# A nanobody against a bacterial universal stress protein

The target was a bacterial universal stress protein: MFKKILVAFDGSEGSRIALKKAIELASAFEAELHSISVEVDLPKYVATVGEFEEVKLQKDAYFEQLNEEARELAKAGKTMIKRHVVAGHAVDRIVEFCKSQGFDLVVVGFTGHSRIFERIWGGTSRNIARFSPCSVLIVK

The starting nanobody, numbered sequentially rather than by an antibody scheme, was: EVQLVESGGGQVETGGSLRLSCQASGSISSDALIAWFRQRPGKEREFVATIKWGDGSATYGSSVKGRFTISRDNAKSTVYLQMNSLKPEDTAVYYCYAIQGSLKSWGQGTQVTVSS

Co-folded model of the target and the binder:
Amino acid sequence: MFKKILVAFDGSEGSRIALKKAIELASAFEAELHSISVEVDLPKYVATVGEFEEVKLQKDAYFEQLNEEARELAKAGKTMIKRHVVAGHAVDRIVEFCKSQGFDLVVVGFTGHSRIFERIWGGTSRNIARFSPCSVLIVK
Amino acid sequence: EVQLVESGGGQVETGGSLRLSCQASGSISSDALIAWFRQRPGKEREFVATIKWGDGSATYGSSVKGRFTISRDNAKSTVYLQMNSLKPEDTAVYYCYAIQGSLKSWGQGTQVTVSS
């Protein structure tokens, strides 16, 4: 029985599907549910103060929007969710977070939805499955 | 509000090294970005490097990547810029900058002069 569930959420359709499934599982197991969204580094084209400030503002707003969407979906599923934004490399940060916080399940999306003719196991979700310290659910 | 004080500037020969310090006072959130910008004579301020206060992740401008290293010491509320392999083109006033939410703070600047 899973008691502490982490879902990777980046706003893609695959991650949204994964989040909805994680909400269902958390409800069914009465498990503690968390999401993690990973903030990438600044673009290499940042040169001016104005560009630096604009990028920071846009990233802050984007991750606030992701957190609000996760909250709304969890609320609709009558489930509480704790939402986290961390900076760095997605696979590294998610694996590190899972280990340090004692999660027993990590939920990730499978897709590749940009490939119409085939479902392709995404590099991030594949590497999370390879390196995760706990059970991984890959949602199609 | 965060107040920033730079130190460590000075004169150095080409190929030399300097370490700048930026000491912050006040509360710094884990999401704050602390950055170094520099202003060369007659130019606008340009991005040098930034570090996220909470986890220490860093990003560099292309002209300094591989030569400069930004780091922080949370206990001392200080951000450092280690500048190696200095060139005359690195001559500038170096400013520390902090942004957290809508709060923006600049230090007074410290002069770095690289002689040929």

Every structure and binding effect described here was computed, not measured.

## CDR2 and the target's strands

Step 1 made two substitutions in the nanobody's CDR2, D55G and T59K. D55 had only grazed target A87, while T59 had rested on target L42. The variant was predicted to bind worse than its parent, the best design so far, and was set aside. It had no reliable modelled pose, so neither substitution could be singled out.

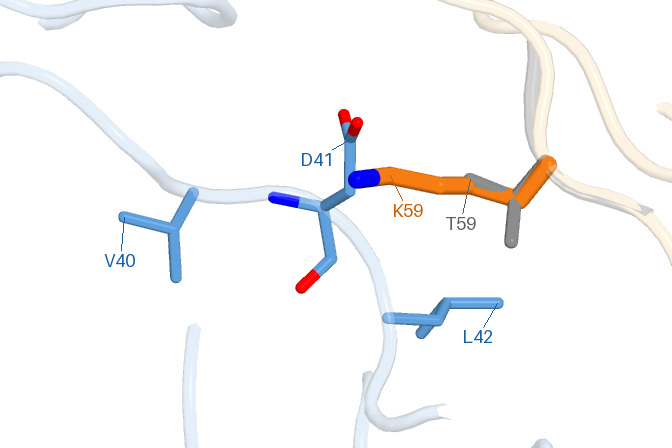
T59K overlaid on the parent's pose near target V40, D41 and L42, with the old side chain gray, the new one orange and target residues blue. In every panel, a dashed line is a polar contact in that particular model; the description keeps to bonds found in a majority of the models.

Step 2 tried D55Y alone, again replacing the aspartate that brushed target A87. Predicted affinity increased, and this design became the parent. The tyrosine packed against target V86 and R93 and hydrogen-bonded to R93 and E96. It probably helped by reaching a surface the short aspartate could not, offering a ring for the nonpolar parts and hydrogen bonding for the charged ones.

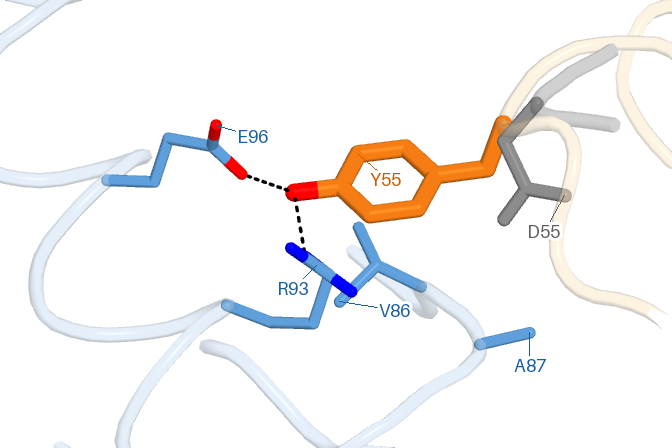
D55Y beside target V86, A87, R93 and E96.

Step 3 combined T50Y and T59L. In the parent, T50 lay on target F52, and T59 touched target L42 and hydrogen-bonded to D41. The pair was predicted to be beneficial and was carried forward. Y50 hydrogen-bonded to target E39 and packed on L42, F52, K56 and A87, while L59 covered target E39, V40, D41 and A87. Nearby, binder K52 gained a hydrogen bond to the target's V85 backbone, and binder Y55 traded packing on target R93 for contact with H84. The larger side chains plausibly buried more surface, though their contributions were not separated.

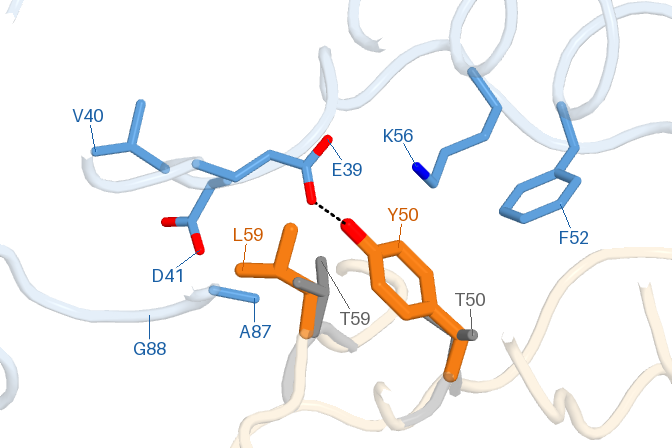
T50Y and T59L, with the old binder overlaid on the new pose, near target E39, D41, F52, K56 and A87.

In step 4, S57L replaced a serine that sat against target V86 and A87 and hydrogen-bonded to the A87 backbone. This design was predicted to bind much more weakly and was dropped. No convincing pose emerged. Leucine's side chain cannot form hydrogen bonds, and with Y50 and L59 already close to target A87, it may also have lacked room.

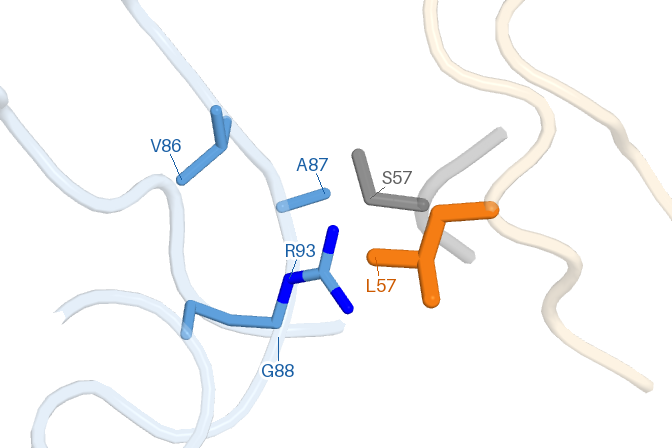
S57L beside target V86, A87, G88 and R93.

Step 5 paired A58H with L59N. A58 had lightly touched target A87 and G88, and L59 had packed along target E39 to D41 and on A87. Predicted affinity decreased sharply, so the parent stayed. H58 hardly reached target D41, and N59 packed on D41 alone. The hydrogen bonds from binder Y50, K52 and Y55 to target E39, V85 and H84 also disappeared, suggesting that the surrounding loop had loosened its hold.

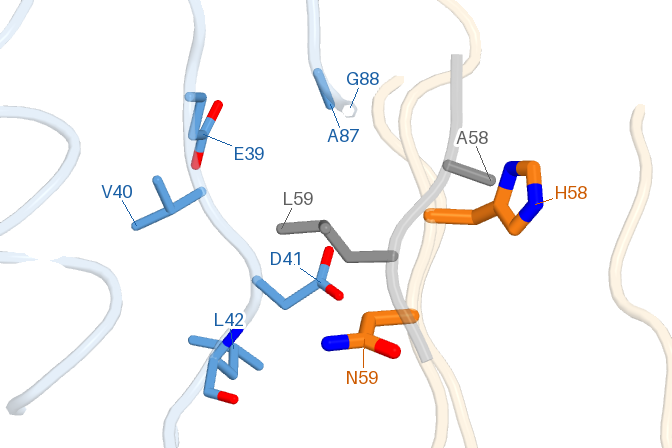
A58H and L59N near target E39, V40, D41, L42 and A87.

Step 6 introduced Y55V, S57Y and L59V. Y55 had hydrogen-bonded to target H84 and packed on H84, V85, V86 and F97. S57 had held the target's A87 backbone, and L59 had covered the stretch around target V40. The variant was predicted to bind far worse and was not kept. Its placement was uncertain, but shortening two packing side chains while enlarging the one between them may have spoiled the fit.

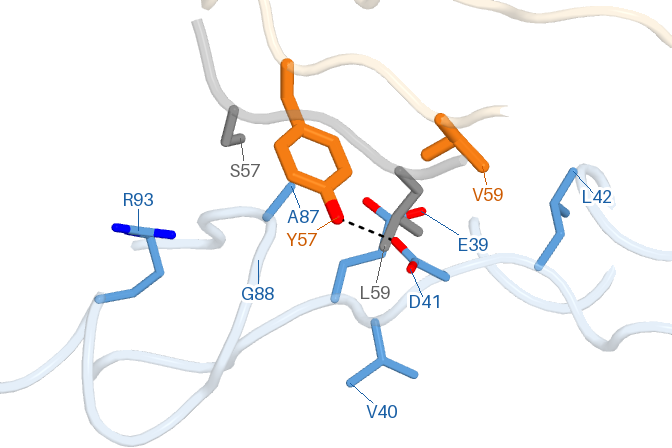
S57Y and L59V near target E39, V40, D41, A87 and R93.

## CDR2 and CDR3 around target E39 and E53

Step 7 brought together Y50R, S57H and, in CDR3, Y97F. The old residues had hydrogen-bonded to target E39, the A87 backbone and E53, respectively, and Y50 had also packed on target L42, F52, K56 and A87. The set was predicted to be strongly deleterious, leaving the parent unchanged. No dependable pose was found. Each substitution removed a hydrogen-bonding hydroxyl, but which loss mattered remained unknown.

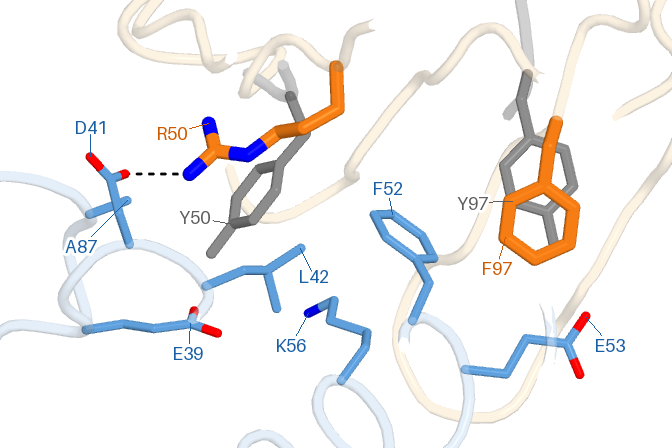
Y50R and Y97F near target E39, L42, F52, E53 and K56.

## CDR2 and the loop around target L42

Step 8 tested L59N by itself, removing the leucine that lay on target E39, V40, D41 and A87. Predicted affinity fell steeply, and the leucine was retained. As in step 5, N59 packed only on target D41, and binder K52 and Y55 lost their hydrogen bonds to target V85 and H84. A58H was therefore not needed for a large loss. In this arrangement, asparagine apparently could not replace leucine's broad packing.

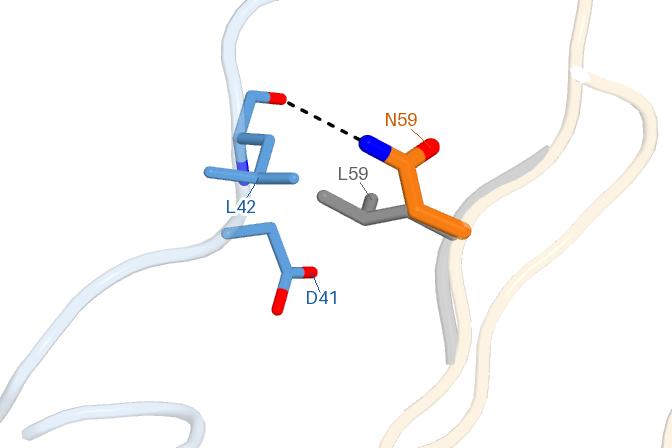
L59N, with the old binder overlaid on the new pose, beside target D41 and L42.

Step 9 combined Y50T, S57L and L59N. Y50 had spanned target E39, L42, F52, K56 and A87. S57 had bonded to the target's A87 backbone, and L59 had packed on target E39 to D41 and A87. The design was predicted to bind more tightly and became the new parent.

The pose shifted. L57 now lay along target E39 to L42, taking over much of the surface L59 had covered. N59 hydrogen-bonded to the backbone of target L42 and P43, and T50 packed on target Y45 and F52. Binder L33 and A35 gained contacts with target L42 and F52, respectively, although binder D31 came near the like-charged target D60. S57L and L59N had each been predicted to be strongly deleterious alone. Together, and with a smaller residue at 50, they seemingly let the loop settle differently, with leucine supplying the packing and asparagine meeting exposed backbone.

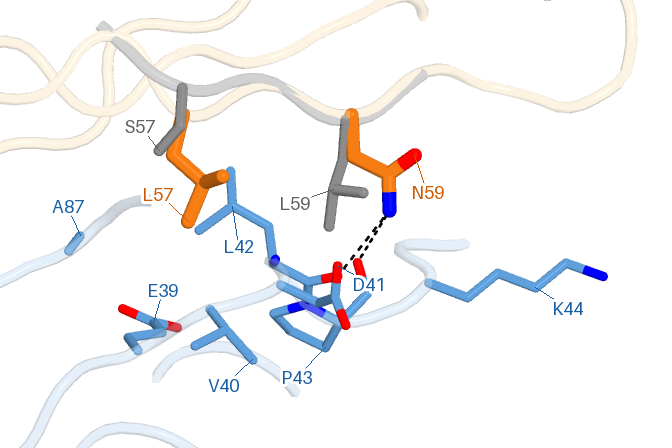
S57L and L59N, with the old binder overlaid on the new pose, near target E39, V40, D41, L42 and P43.

Step 10 restored two starting residues through Y55D and L57S. In the parent, Y55 packed on target V86, A87 and R93, with its backbone hydrogen-bonded to R93, and L57 lined target E39 to L42. The variant was predicted to bind much worse and was discarded. It could not be placed with confidence. Since it differed from the starting nanobody only by N59, that asparagine appeared to need the support of one or both larger neighbours.

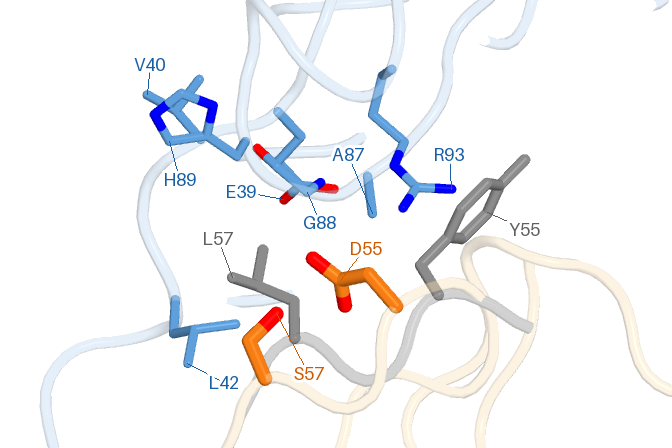
Y55D and L57S near target E39, V40, L42, A87 and R93.

## CDR3 and the helix bearing target F52

In step 11, Y97N replaced a tyrosine that packed on target F52 and hydrogen-bonded to E53. A large decrease in affinity was predicted, and Y97 stayed. The model gave no trustworthy pose. Asparagine can form hydrogen bonds, but it probably lacked both the reach to meet target E53 and the ring surface to cover F52.

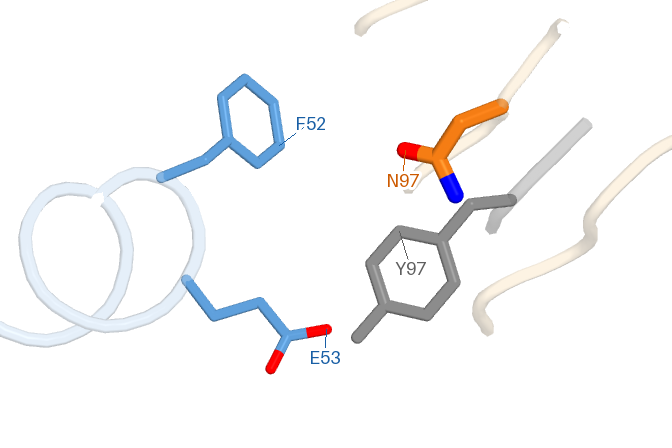
Y97N beside target F52 and E53.

## CDR2 between target E39 and R93

Step 12 made Y55S and L57T, replacing the ring on target V86, A87 and R93 and the leucine along target E39 to L42. The pair was predicted to be highly deleterious and was not adopted. Again the pose was unresolved. As in step 10, small polar residues presumably left too little packing surface at these positions.

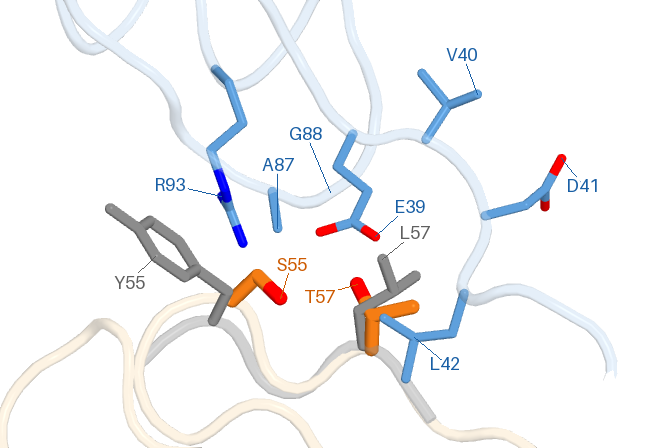
Y55S and L57T overlaid on the parent's pose near target E39, V40, L42, A87 and R93.

Step 13 joined K52R to Y55S. Binder K52 had formed a salt bridge with target E39, and Y55 had rested on target V86, A87 and R93. This variant was predicted to bind far more weakly, so the parent stood. In a shifted pose, R52 paired with target E53 instead, and S55 made no lasting contact. Binder L33 lost target L42, and binder L57 lost target E39. Keeping the positive charge did not preserve the original salt bridge, though the missing tyrosine could equally have caused the shift.

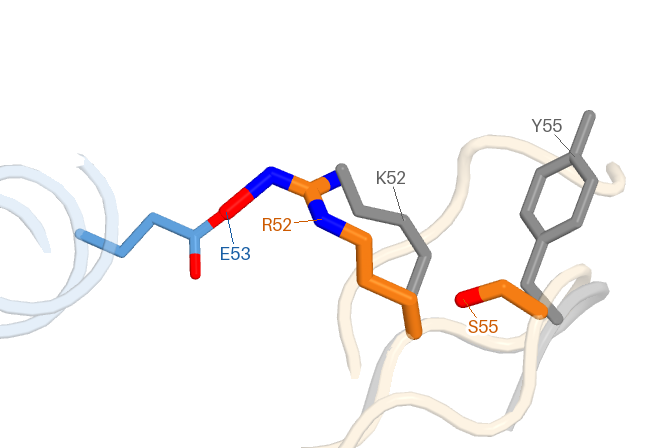
K52R and Y55S, with the old binder overlaid on the new pose and target E53 shown.

Step 14 tried L33Y in CDR1 together with Y55M and L57Y. L33 had packed on target L42, F52 and K56, Y55 on target V86, A87 and R93, and L57 on target E39 to L42. Predicted affinity decreased greatly, and none of the three was kept. Y33 hydrogen-bonded to target E39 and still touched F52 and K56, but not L42. M55 packed only on target V86, while Y57 hydrogen-bonded to target D41 and lay on D41, A87 and G88. Binder F47 and T50 both lost target Y45. The new hydrogen bonds apparently did not make up for the disturbed packing.

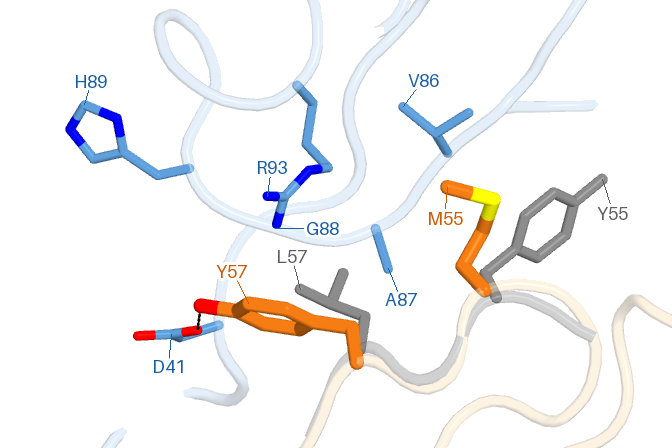
Y55M and L57Y, with the old binder overlaid on the new pose, near target D41, V86, A87, G88 and R93.

Step 15 used Y55R and L57M, again exchanging the tyrosine on target V86, A87 and R93 and the leucine on target E39 to L42. The design was predicted to bind considerably worse and was set aside. R55 formed a salt bridge with target E96 and packed on A87 and R93, but it lost V86 and brought its positive charge close to that of R93. M57 touched target V40 to L42 and G88, without E39. Binder L33 and F47 also lost target L42 and Y45, respectively. Repulsion and altered packing may together have outweighed the salt bridge.

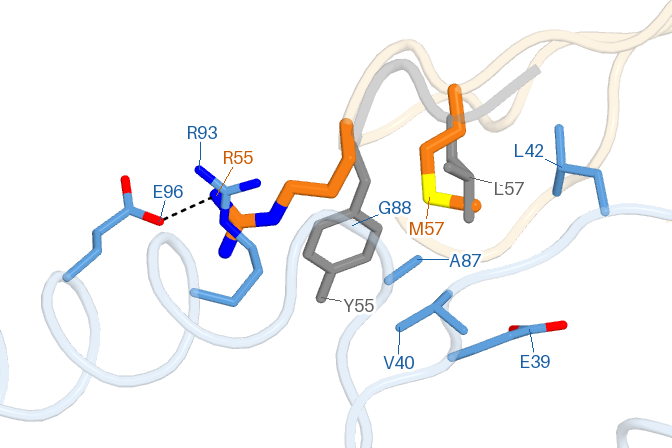
Y55R and L57M near target E39, V40, L42, R93 and E96.

## CDR1 and the surface around target F52

Step 16 made the single substitution L33K, at the leucine nestled against target L42, F52 and K56. It was predicted to be strongly deleterious, and the parent was retained. No reliable pose was obtained. Lysine would probably have placed a charge against two hydrophobic side chains and near the positive target K56.

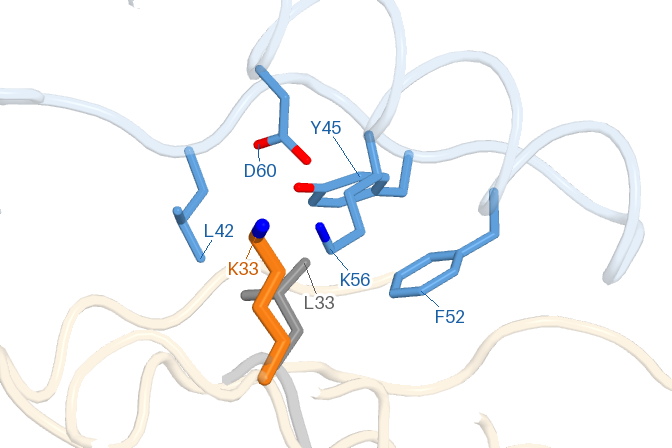
L33K overlaid on the parent's pose near target L42, Y45, F52, K56 and D60.

Step 17 combined L33K with N59T and I99S. L33 had touched target L42, F52 and K56, N59 had bonded to the target backbone at L42 and P43, and I99 in CDR3 had packed on target K56. The variant was predicted to bind much more weakly and was dropped. It too lacked a credible pose. Because L33K alone had produced a large predicted loss, little could be inferred about the other two substitutions.

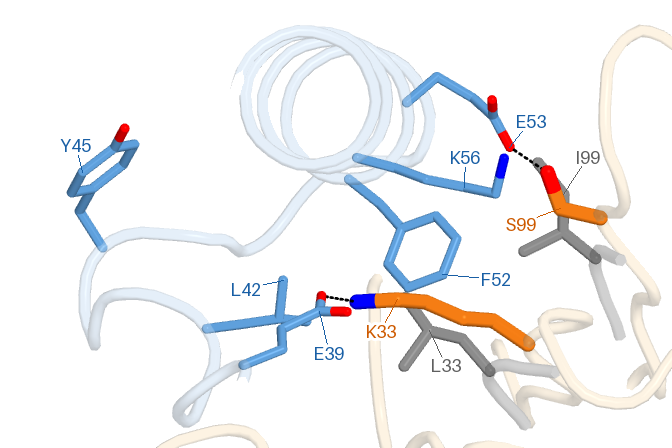
L33K and I99S near target E39, L42, F52, E53 and K56.

## The complex and the target's preferences

The best design overall came from step 9: EVQLVESGGGQVETGGSLRLSCQASGSISSDALIAWFRQRPGKEREFVATIKWGYGLANYGSSVKGRFTISRDNAKSTVYLQMNSLKPEDTAVYYCYAIQGSLKSWGQGTQVTVSS

It differed from the starting nanobody by D55Y, S57L and T59N, all in CDR2. It was predicted to bind far better than the start, with moderate confidence in the modelled interface.

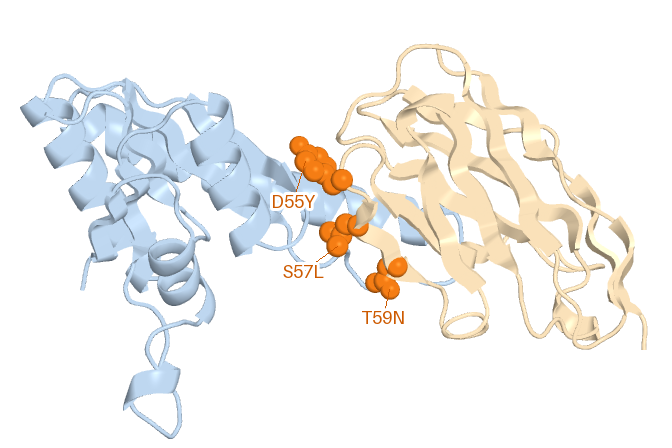
The final complex, with the target pale blue, the binder pale orange and side chains that differ from the start as orange spheres.

The predictions favored a largely hydrophobic surface around target F52, supplied by binder L33, A35, F37, F47, T50 and Y97. At position 33, leucine was preferred to lysine, and at 97, a tyrosine that also reached target E53 was preferred to asparagine. Other contacts persisted but were never tested individually: binder F37 and W106 on target V49, binder I99 on target K56, the backbone bond between binder F47 and target A47, and salt bridges from binder K52 and K104 to target E39 and E53.

In CDR2, the predictions favored tyrosine at 55, against target V86 and R93, and a leucine covering target E39 to D41. That leucine could come from position 59, alongside Y50 and S57, or, better, from position 57, alongside T50 and an N59 that bonded to the target backbone. They disfavored mixing these arrangements piecemeal, shrinking both 55 and 57 to small polar residues, and designs that set a positive charge beside target K56 or R93.